# Mutational analysis of a minibinder against a DUF6922 protein

The target is a DUF6922 domain-containing protein from Flavobacteriaceae.

Target sequence: MKIVSLDLQSIPTVIFWDMDIKKISLNRDYKIIISRILMFTNKAYFDNNIKVLEKKFSVKKIISAVVESTDRISDEICSLLSQKYDITFNSKYSS

Starting binder sequence: SLERALERFIAADEGLDEIIDEIERLLRPEEAVYASHMRYMSPKNRKRFARVMLRAAREEAAQ

Modelled complex:
């Protein structure tokens, strides 16, 4: 999935399949929004999507969203985040 | 079509992985990640996700 902005109208509603989009707020729900965008990001769109996120959210907010996320963010995206921000995330999906 | 494959997926009780394979072949390349996640979702979440996809496909077709 490629995003062009954090305008909720521009983000595919399918990534929020389990919630009411009309009740989502960028300021209040930023952790959920960041987590879902990264869950639906692949390697090809990582650089684009992370730049869009960084325009609105501090790196601290992005890191906290990933750390606290219960969404299935791929190991590949977690690795790219670790490299970009020079941190180690625990594997969320290894047994 | 994607709409028909989604309708079959929502109605089916078995063979869901085979229908996900069909859905993946019908998706645009930028949407391929949707099928990847459908494979790991709980049965309840698979159906919820598929219903949202079907609504979006119907809205696009109506334009």
């Amino acid at each position: 999935m490629k995003i062009v902005s954090l305008d909720l109208q521009s983000i595919p509603t399918v990534i929020f399949w389990d919630m009411d989009i009309k009740k989502i707020s960028l300021n209040r729900d930023y952790k959920i929004i960041i987590s879902r965008i990264l869950m639906f990001t692949n390697k090809a769109y990582f650089d684009n999507n992370i730049k869009v996120l960084e325009k609105k959210f501090s790196v601290k907010k992005i890191i906290s969203a990933v750390v606290e996320s219960t969404d299935r963010i791929s190991d590949e995206i977690c690795s790219l985040l670790s490299q970009k921000y020079d941190i180690t995330f625990n594997s969320k999906y290894s047994s | 079509s994607l709409e028909r494959a989604l309708e079959r997926f929502i109605a089916a009780d078995e063979g869901l992985d085979e229908i996900i394979d069909e859905i993946e072949r019908l998706l645009r390349p930028e949407e391929a990640v949707y099928a990847s996640h459908m494979r790991y979702m709980s049965p309840k979440n698979r159906k919820r996700f598929a219903r949202v996809m079907l609504r979006a496909a119907r809205e696009e077709a109506a334009q």

All structures and binding outcomes described here are computed, not measured.

## Binder helices 3 and 4 and the connecting loop

The first step mutates binder Val33 to Ile and His37 to Tyr, and is predicted to impair binding. Both mutations enlarge side chains on helix 3. Neither this variant nor the starting design can be placed reliably on the target, so contacts offer no explanation. The starting design remains the baseline.

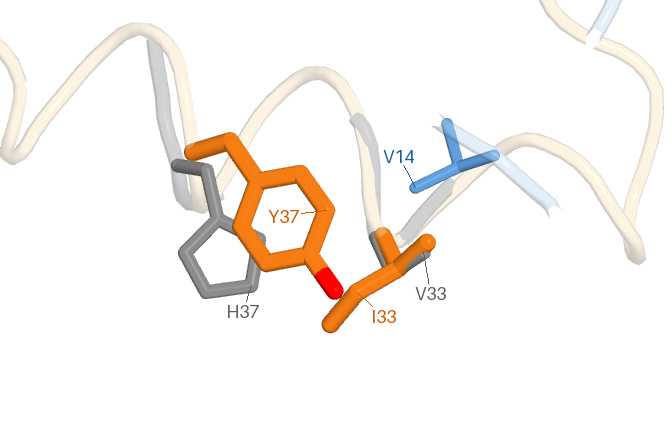
Val33 to Ile and His37 to Tyr near target Val14, with the old binder overlaid on the new pose, old side chains in gray, new ones in orange and target residues in blue. In every panel, a dashed line is a polar contact in that particular model; only those that persist from model to model count as bonds in the text.

Step 2 mutates Met41 to Val in the loop and Arg48 to Gly in helix 4, and computed binding goes down. The pose is still uncertain. Glycine may destabilize the helix, but its effect cannot be separated from that of shortening the loop side chain.

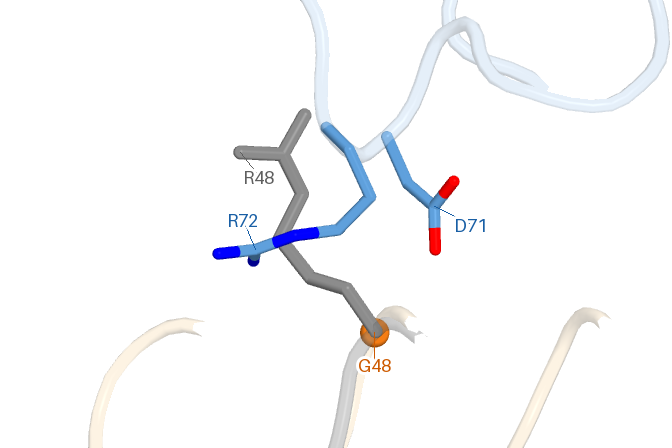
Arg48 to Gly near target Asp71 and Arg72, with the old binder overlaid on the new pose.

Step 3 pairs Glu30 to Lys with His37 to Tyr, and the predicted effect is negative. Helix 3 takes on a reversed charge and a larger ring, but there is no dependable complex in which to interpret either.

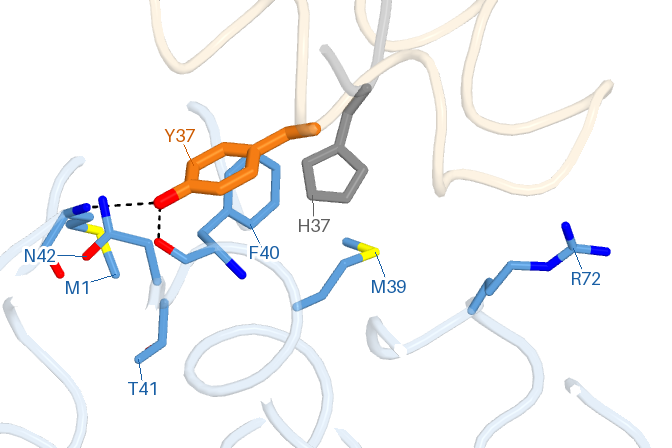
His37 to Tyr near target Met39, Phe40 and Arg72.

In step 4, Pro29 to Tyr and Asn45 to Val are together predicted to improve binding. A well-defined pose emerges, with Tyr29 on helix 3 against target Ala44 and Tyr45, and Val45 on helix 4 against target Trp17. Both new side chains plausibly help by covering nonpolar surface, although neither is tested alone. This variant becomes the baseline.

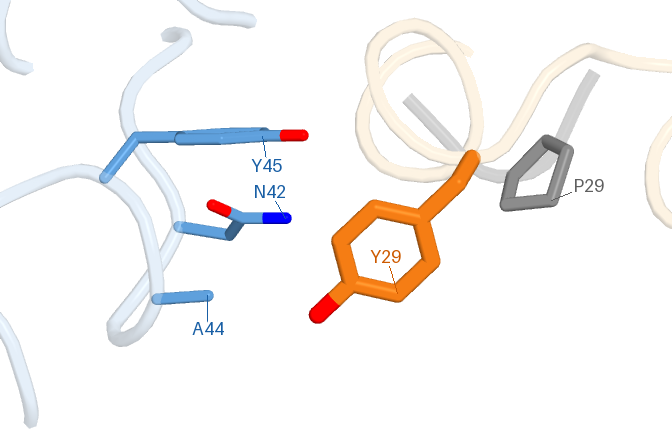
Pro29 to Tyr near target Asn42, Ala44 and Tyr45.

## Helix 3 and the target backbone

Step 5 mutates Glu30 to Ser, and computed binding drops sharply. In the baseline, Glu30 rests against target Tyr45 and forms a backbone-to-backbone hydrogen bond with target Met1. With serine, the pose becomes uncertain. Since that bond needs no particular side chain, reduced packing or serine's lower helix propensity may be responsible.

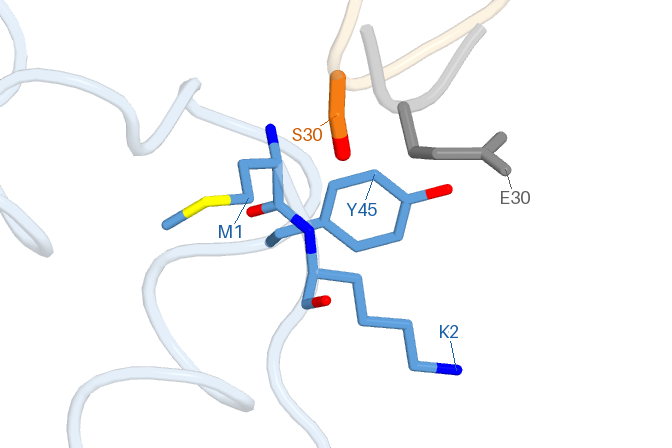
Glu30 to Ser, overlaid on the baseline pose, near target Met1, Lys2 and Tyr45.

With His37 to Gln, the step 6 variant is predicted to bind far more tightly. Histidine lies against target Met39 and Phe40 and hydrogen-bonds to the backbone of that methionine. Glutamine keeps these interactions and adds a hydrogen bond to the backbone of target Arg72. Its flexible amide side chain appears well suited to bridging the two segments, evidently outweighing a lost contact between binder Tyr40 and target Ser95. Gln37 joins the baseline.

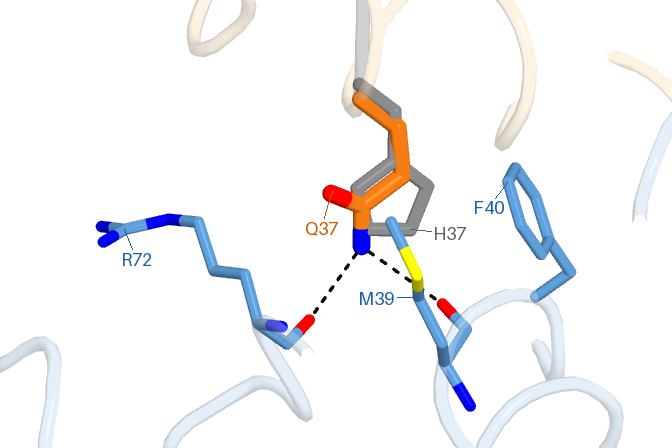
His37 to Gln near target Met39, Phe40 and Arg72.

## Packing around target Val14, Trp17, Phe40 and Tyr45

Step 7 combines Glu30 to Ser with Val52 to Ala, and the predicted effect is strongly negative. Baseline Glu30 contacts target Met1 and Tyr45, while Val52 on helix 4 covers target Val14 and Trp17. Shortening both side chains could loosen the packing, though the variant has no reliable pose to confirm this.

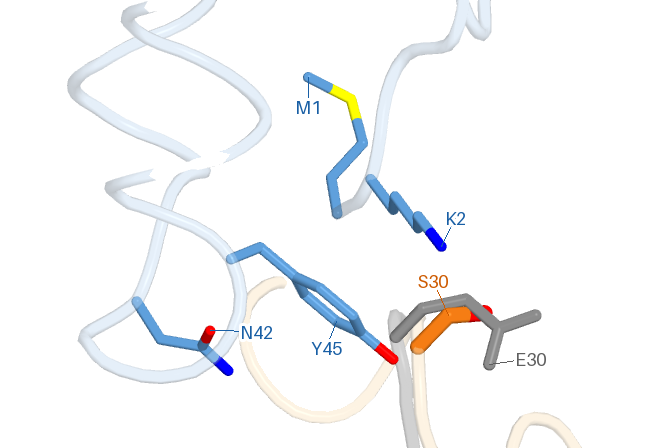
Glu30 to Ser near target Met1, Asn42 and Tyr45.

Step 8 introduces Tyr34 to Ser, Met41 to Leu, Arg48 to Gln and Val52 to Ser, and is predicted to impair binding severely. In the baseline, Tyr34 meets target Val14 and Phe40, and the other three residues all touch target Trp17. The variant no longer docks convincingly, perhaps because two small polar serines cover this hydrophobic patch poorly.

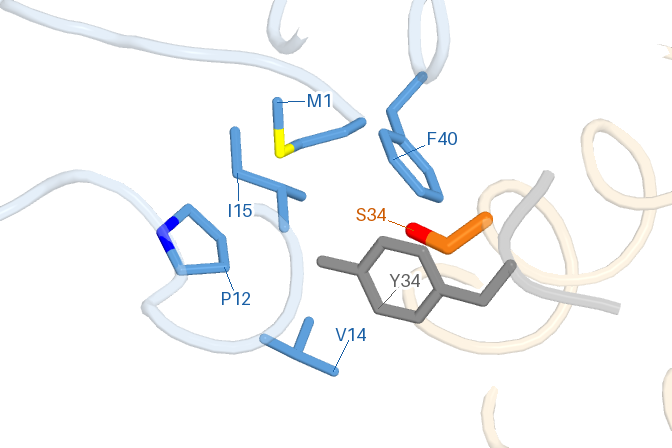
Tyr34 to Ser near target Pro12, Val14, Ile15 and Phe40.

Step 9 mutates Tyr29 to Pro, Val33 to Asn, Tyr40 to Met and Val52 to Ala, and computed binding falls steeply. Where Tyr29 sits against target Ala44 and Tyr45, proline only grazes target Asn42 and Tyr45. Met40 retains the contact with target Arg72, and Ala52 those with target Val14 and Trp17. Asn33 stays against target Phe40 and gains hydrogen bonds to the target backbone at Met1, Met39 and Phe40. These bonds apparently fail to offset the reduced packing or the cost of stripping water from an amide.

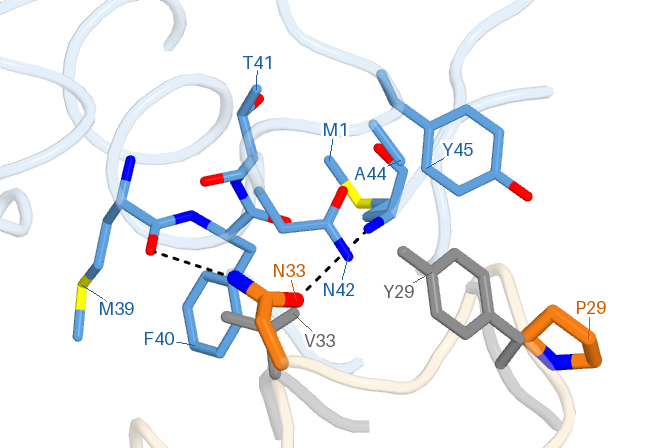
Val33 to Asn and Tyr29 to Pro near target Met1, Met39, Phe40, Asn42 and Tyr45.

Carrying Tyr29 to Met, Glu30 to Thr, Tyr40 to Glu and Met53 to Trp, the step 10 variant is predicted to bind much more weakly. It gives up aromatic rings next to target Tyr45 and Arg72 and adds bulk where Met53 meets target Val14. Glu40 could in principle pair with the target arginine, but the pose is too uncertain to tell.

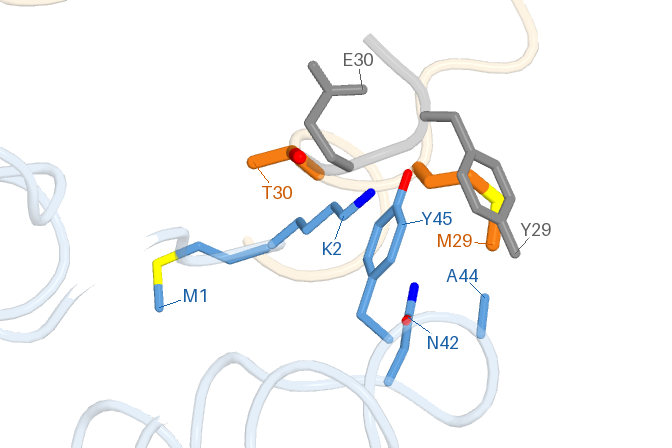
Glu30 to Thr and Tyr29 to Met near target Met1, Ala44 and Tyr45.

Step 11 applies Glu30 to Ser alone, now with Gln37 present, and the predicted effect is strongly negative. The contacts with target Met1 and Tyr45 can no longer be assigned, so Gln37 is not enough to make serine acceptable here.

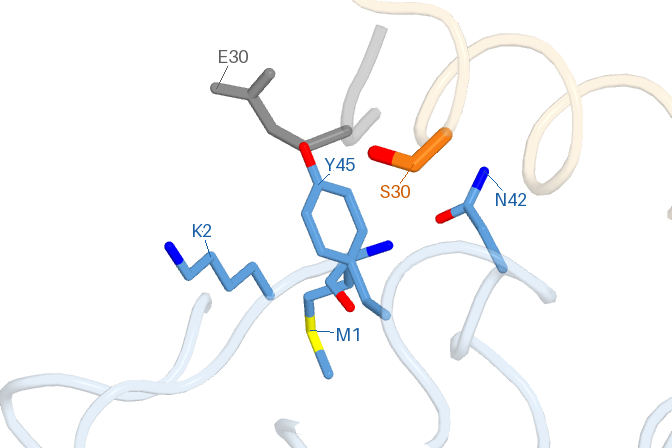
Glu30 to Ser, overlaid on the baseline pose, near target Met1, Asn42 and Tyr45.

Step 12 combines Val33 to Ala, Met41 to Trp, Arg48 to Asn and Phe49 to Tyr, and computed binding goes far down. Baseline Phe49 nestles among target Val14, Trp17 and Phe40, where an added hydroxyl may be hard to accommodate. The other mutations trim the side chain on target Phe40, enlarge one on target Trp17 and shorten the one spanning target Trp17 and Asp18. Any of these could explain why no clear pose remains.

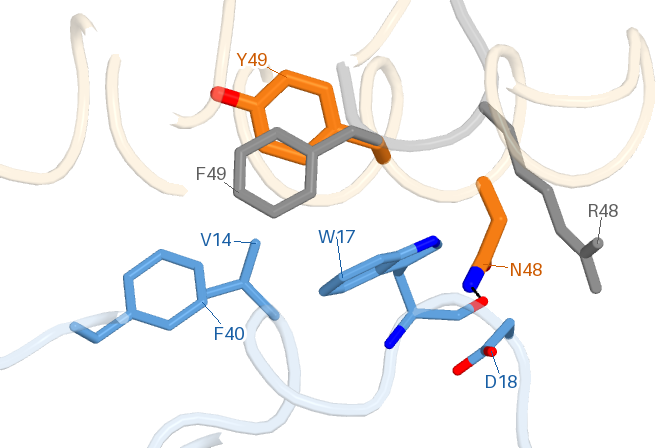
Phe49 to Tyr and Arg48 to Asn near target Val14, Trp17, Asp18 and Phe40.

## The interface edge and its surroundings

Step 13 mutates Leu16 to Gln, Glu30 to Ser, Ala32 to Arg and Val52 to Ala, and is predicted to improve binding. Ser30 preserves the backbone hydrogen bond to target Met1 and the contact with target Tyr45. Ala52 still touches target Trp17 but loses target Val14. Positions 16 on helix 2 and 32 on helix 3 make no consistent target contact before or after.

Yet Gln16 and Arg32 are all that distinguish this variant from that of step 7, so one or both account for the reversal. The contacts do not explain how, though an effect on the binder's own fold is possible. All four mutations enter the baseline.

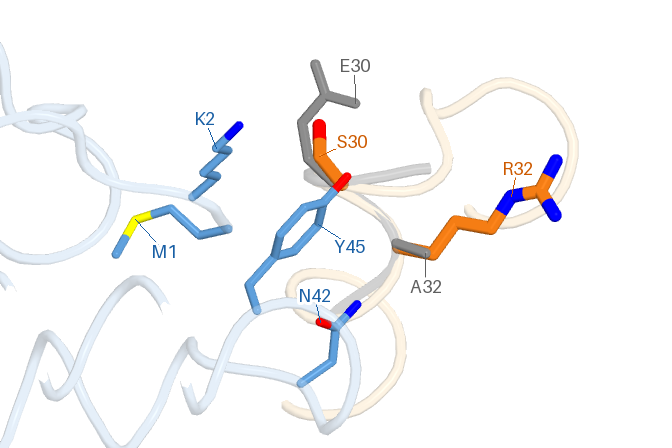
Glu30 to Ser and Ala32 to Arg, shown with target Met1, Lys2, Asn42 and Tyr45.

With Ala56 to Phe in step 14, the design is predicted to bind far more weakly. Ala56 on helix 4 only brushes target Val14, and the variant cannot be positioned reliably. A light contact need not imply spare room, and the ring may crowd either the target or the binder itself.

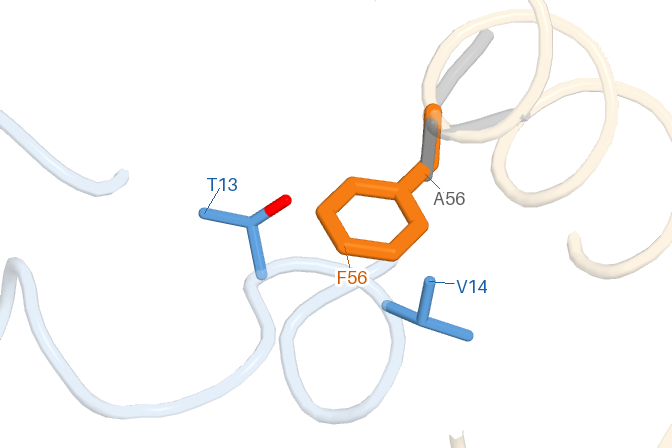
Ala56 to Phe, overlaid on the baseline pose, near target Thr13 and Val14.

## The contact faces of helices 3 and 4

Step 15 introduces Gln37 to Asn, Arg48 to Glu, Phe49 to Glu and Ala52 to Val, with a large negative predicted effect. No trustworthy pose results. Asparagine may be too short to bridge target Met39 and Arg72, Glu48 may repel target Asp18, and Glu49 would put charge into the hydrophobic patch. Val52 restores an earlier residue beside target Trp17.

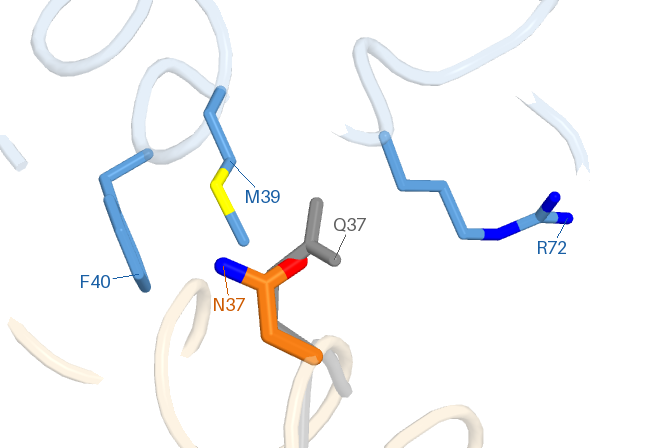
Gln37 to Asn, overlaid on the baseline pose, near target Met39, Phe40 and Arg72.

In step 16, Tyr29 to Trp, Ser30 to Gln, Ala52 to Pro and Ala56 to Phe are predicted to impair binding greatly. Both side chains on target Tyr45 grow, proline may distort helix 4 beside target Trp17, and the docking becomes uncertain. Phe56 is already unfavorable alone, so little can be inferred about the rest.

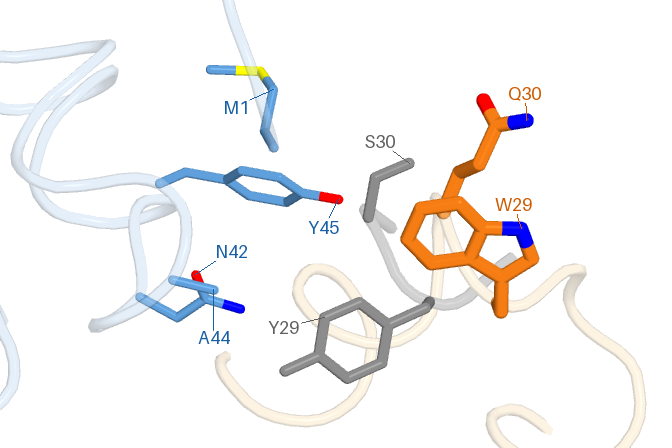
Tyr29 to Trp and Ser30 to Gln near target Met1, Ala44 and Tyr45.

Step 17 mutates Ile20 to Val, Val33 to Ala, Tyr34 to Leu and Gln37 to Tyr, and computed binding drops steeply. Ile20 on helix 2 has no persistent target contact, whereas the other three all meet target Phe40. Thinner packing there and loss of the bridging amide may both contribute to the variant's ill-defined pose.

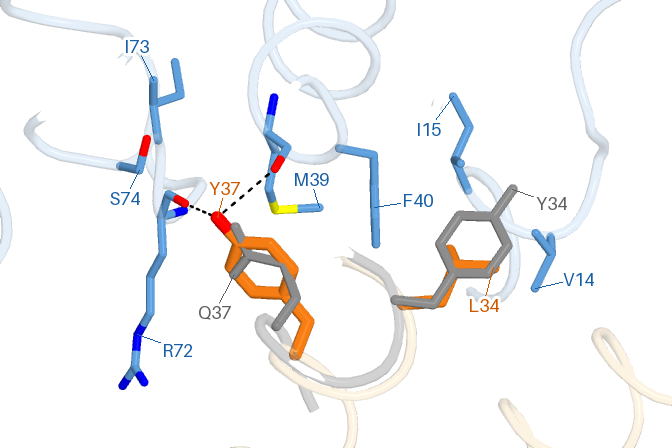
Gln37 to Tyr and Tyr34 to Leu near target Val14, Met39, Phe40 and Arg72.

Step 18 makes the single mutation Gln37 to Trp, and the variant is predicted to bind much more weakly. Its placement is unreliable. The rigid indole probably neither fits against target Met39 and Phe40 nor reproduces glutamine's hydrogen bonds to the target backbone.

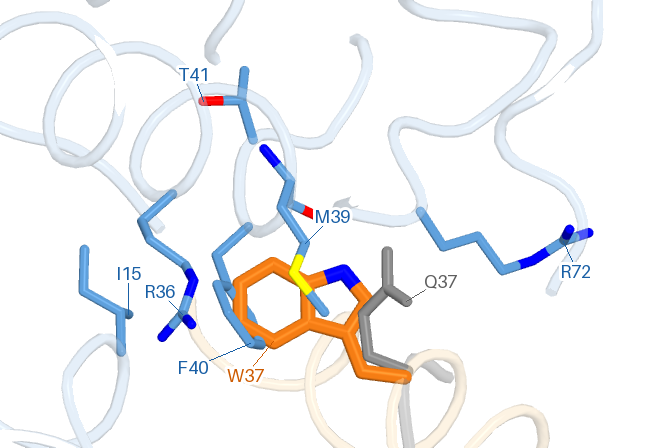
Gln37 to Trp, overlaid on the baseline pose, near target Met39, Phe40 and Arg72.

Step 19 combines Ser30 to Phe, Tyr40 to Trp, Arg48 to Asp and Ala52 to Leu, and the predicted effect is strongly negative. Larger side chains replace those touching target Tyr45, Arg72 and Trp17, and an acid replaces the arginine beside target Asp18. Crowding and repulsion are both plausible, but no credible pose is available to distinguish them.

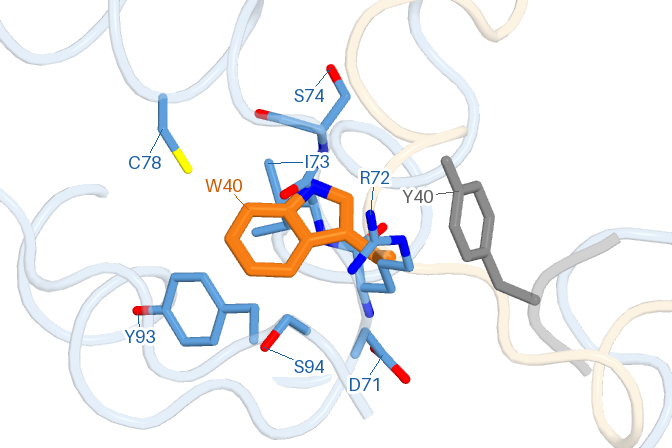
Tyr40 to Trp, overlaid on the baseline pose, near target Asp71, Arg72 and Tyr93.

## The complete interface

The best design is the step 13 baseline, predicted to bind far more tightly than the start. It carries Leu16 to Gln, Pro29 to Tyr, Glu30 to Ser, Ala32 to Arg, His37 to Gln, Asn45 to Val and Val52 to Ala.

Final binder sequence: SLERALERFIAADEGQDEIIDEIERLLRYSERVYASQMRYMSPKVRKRFARAMLRAAREEAAQ

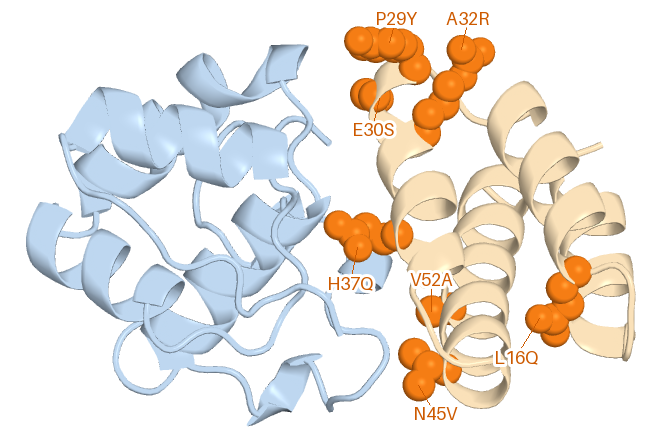
The final complex, with the target in pale blue, the binder in pale orange and side chains that differ from the start as orange spheres.

The predictions favor a largely hydrophobic binder face with one well-placed polar group. The clearest preference is for glutamine at position 37, bridging the backbones of target Met39 and Arg72. Around it, the favored design uses Val33, Tyr34 and Phe49 to cover target Phe40, with the two rings and Met53 also meeting target Val14. Nonpolar Met41, Val45, Phe49 and Ala52 surround target Trp17, and the long, positive Arg48 lies along target Trp17 and Asp18. Tyrosines at 29 and 40 rest on target Tyr45 and Arg72, respectively. Support for these packing residues comes from modelled contacts and combined mutations, so their individual weights are unknown.

Binder position 30 bonds to target Met1 through its backbone, and its side-chain preference depends on context: serine is favored only alongside Gln16, Arg32 and Ala52. The predictions argue against large aromatics at binder positions 37 and 56. Less directly, they disfavor proline at 29, smaller side chains at 33 and 34, acids at 48 and polar groups at 49.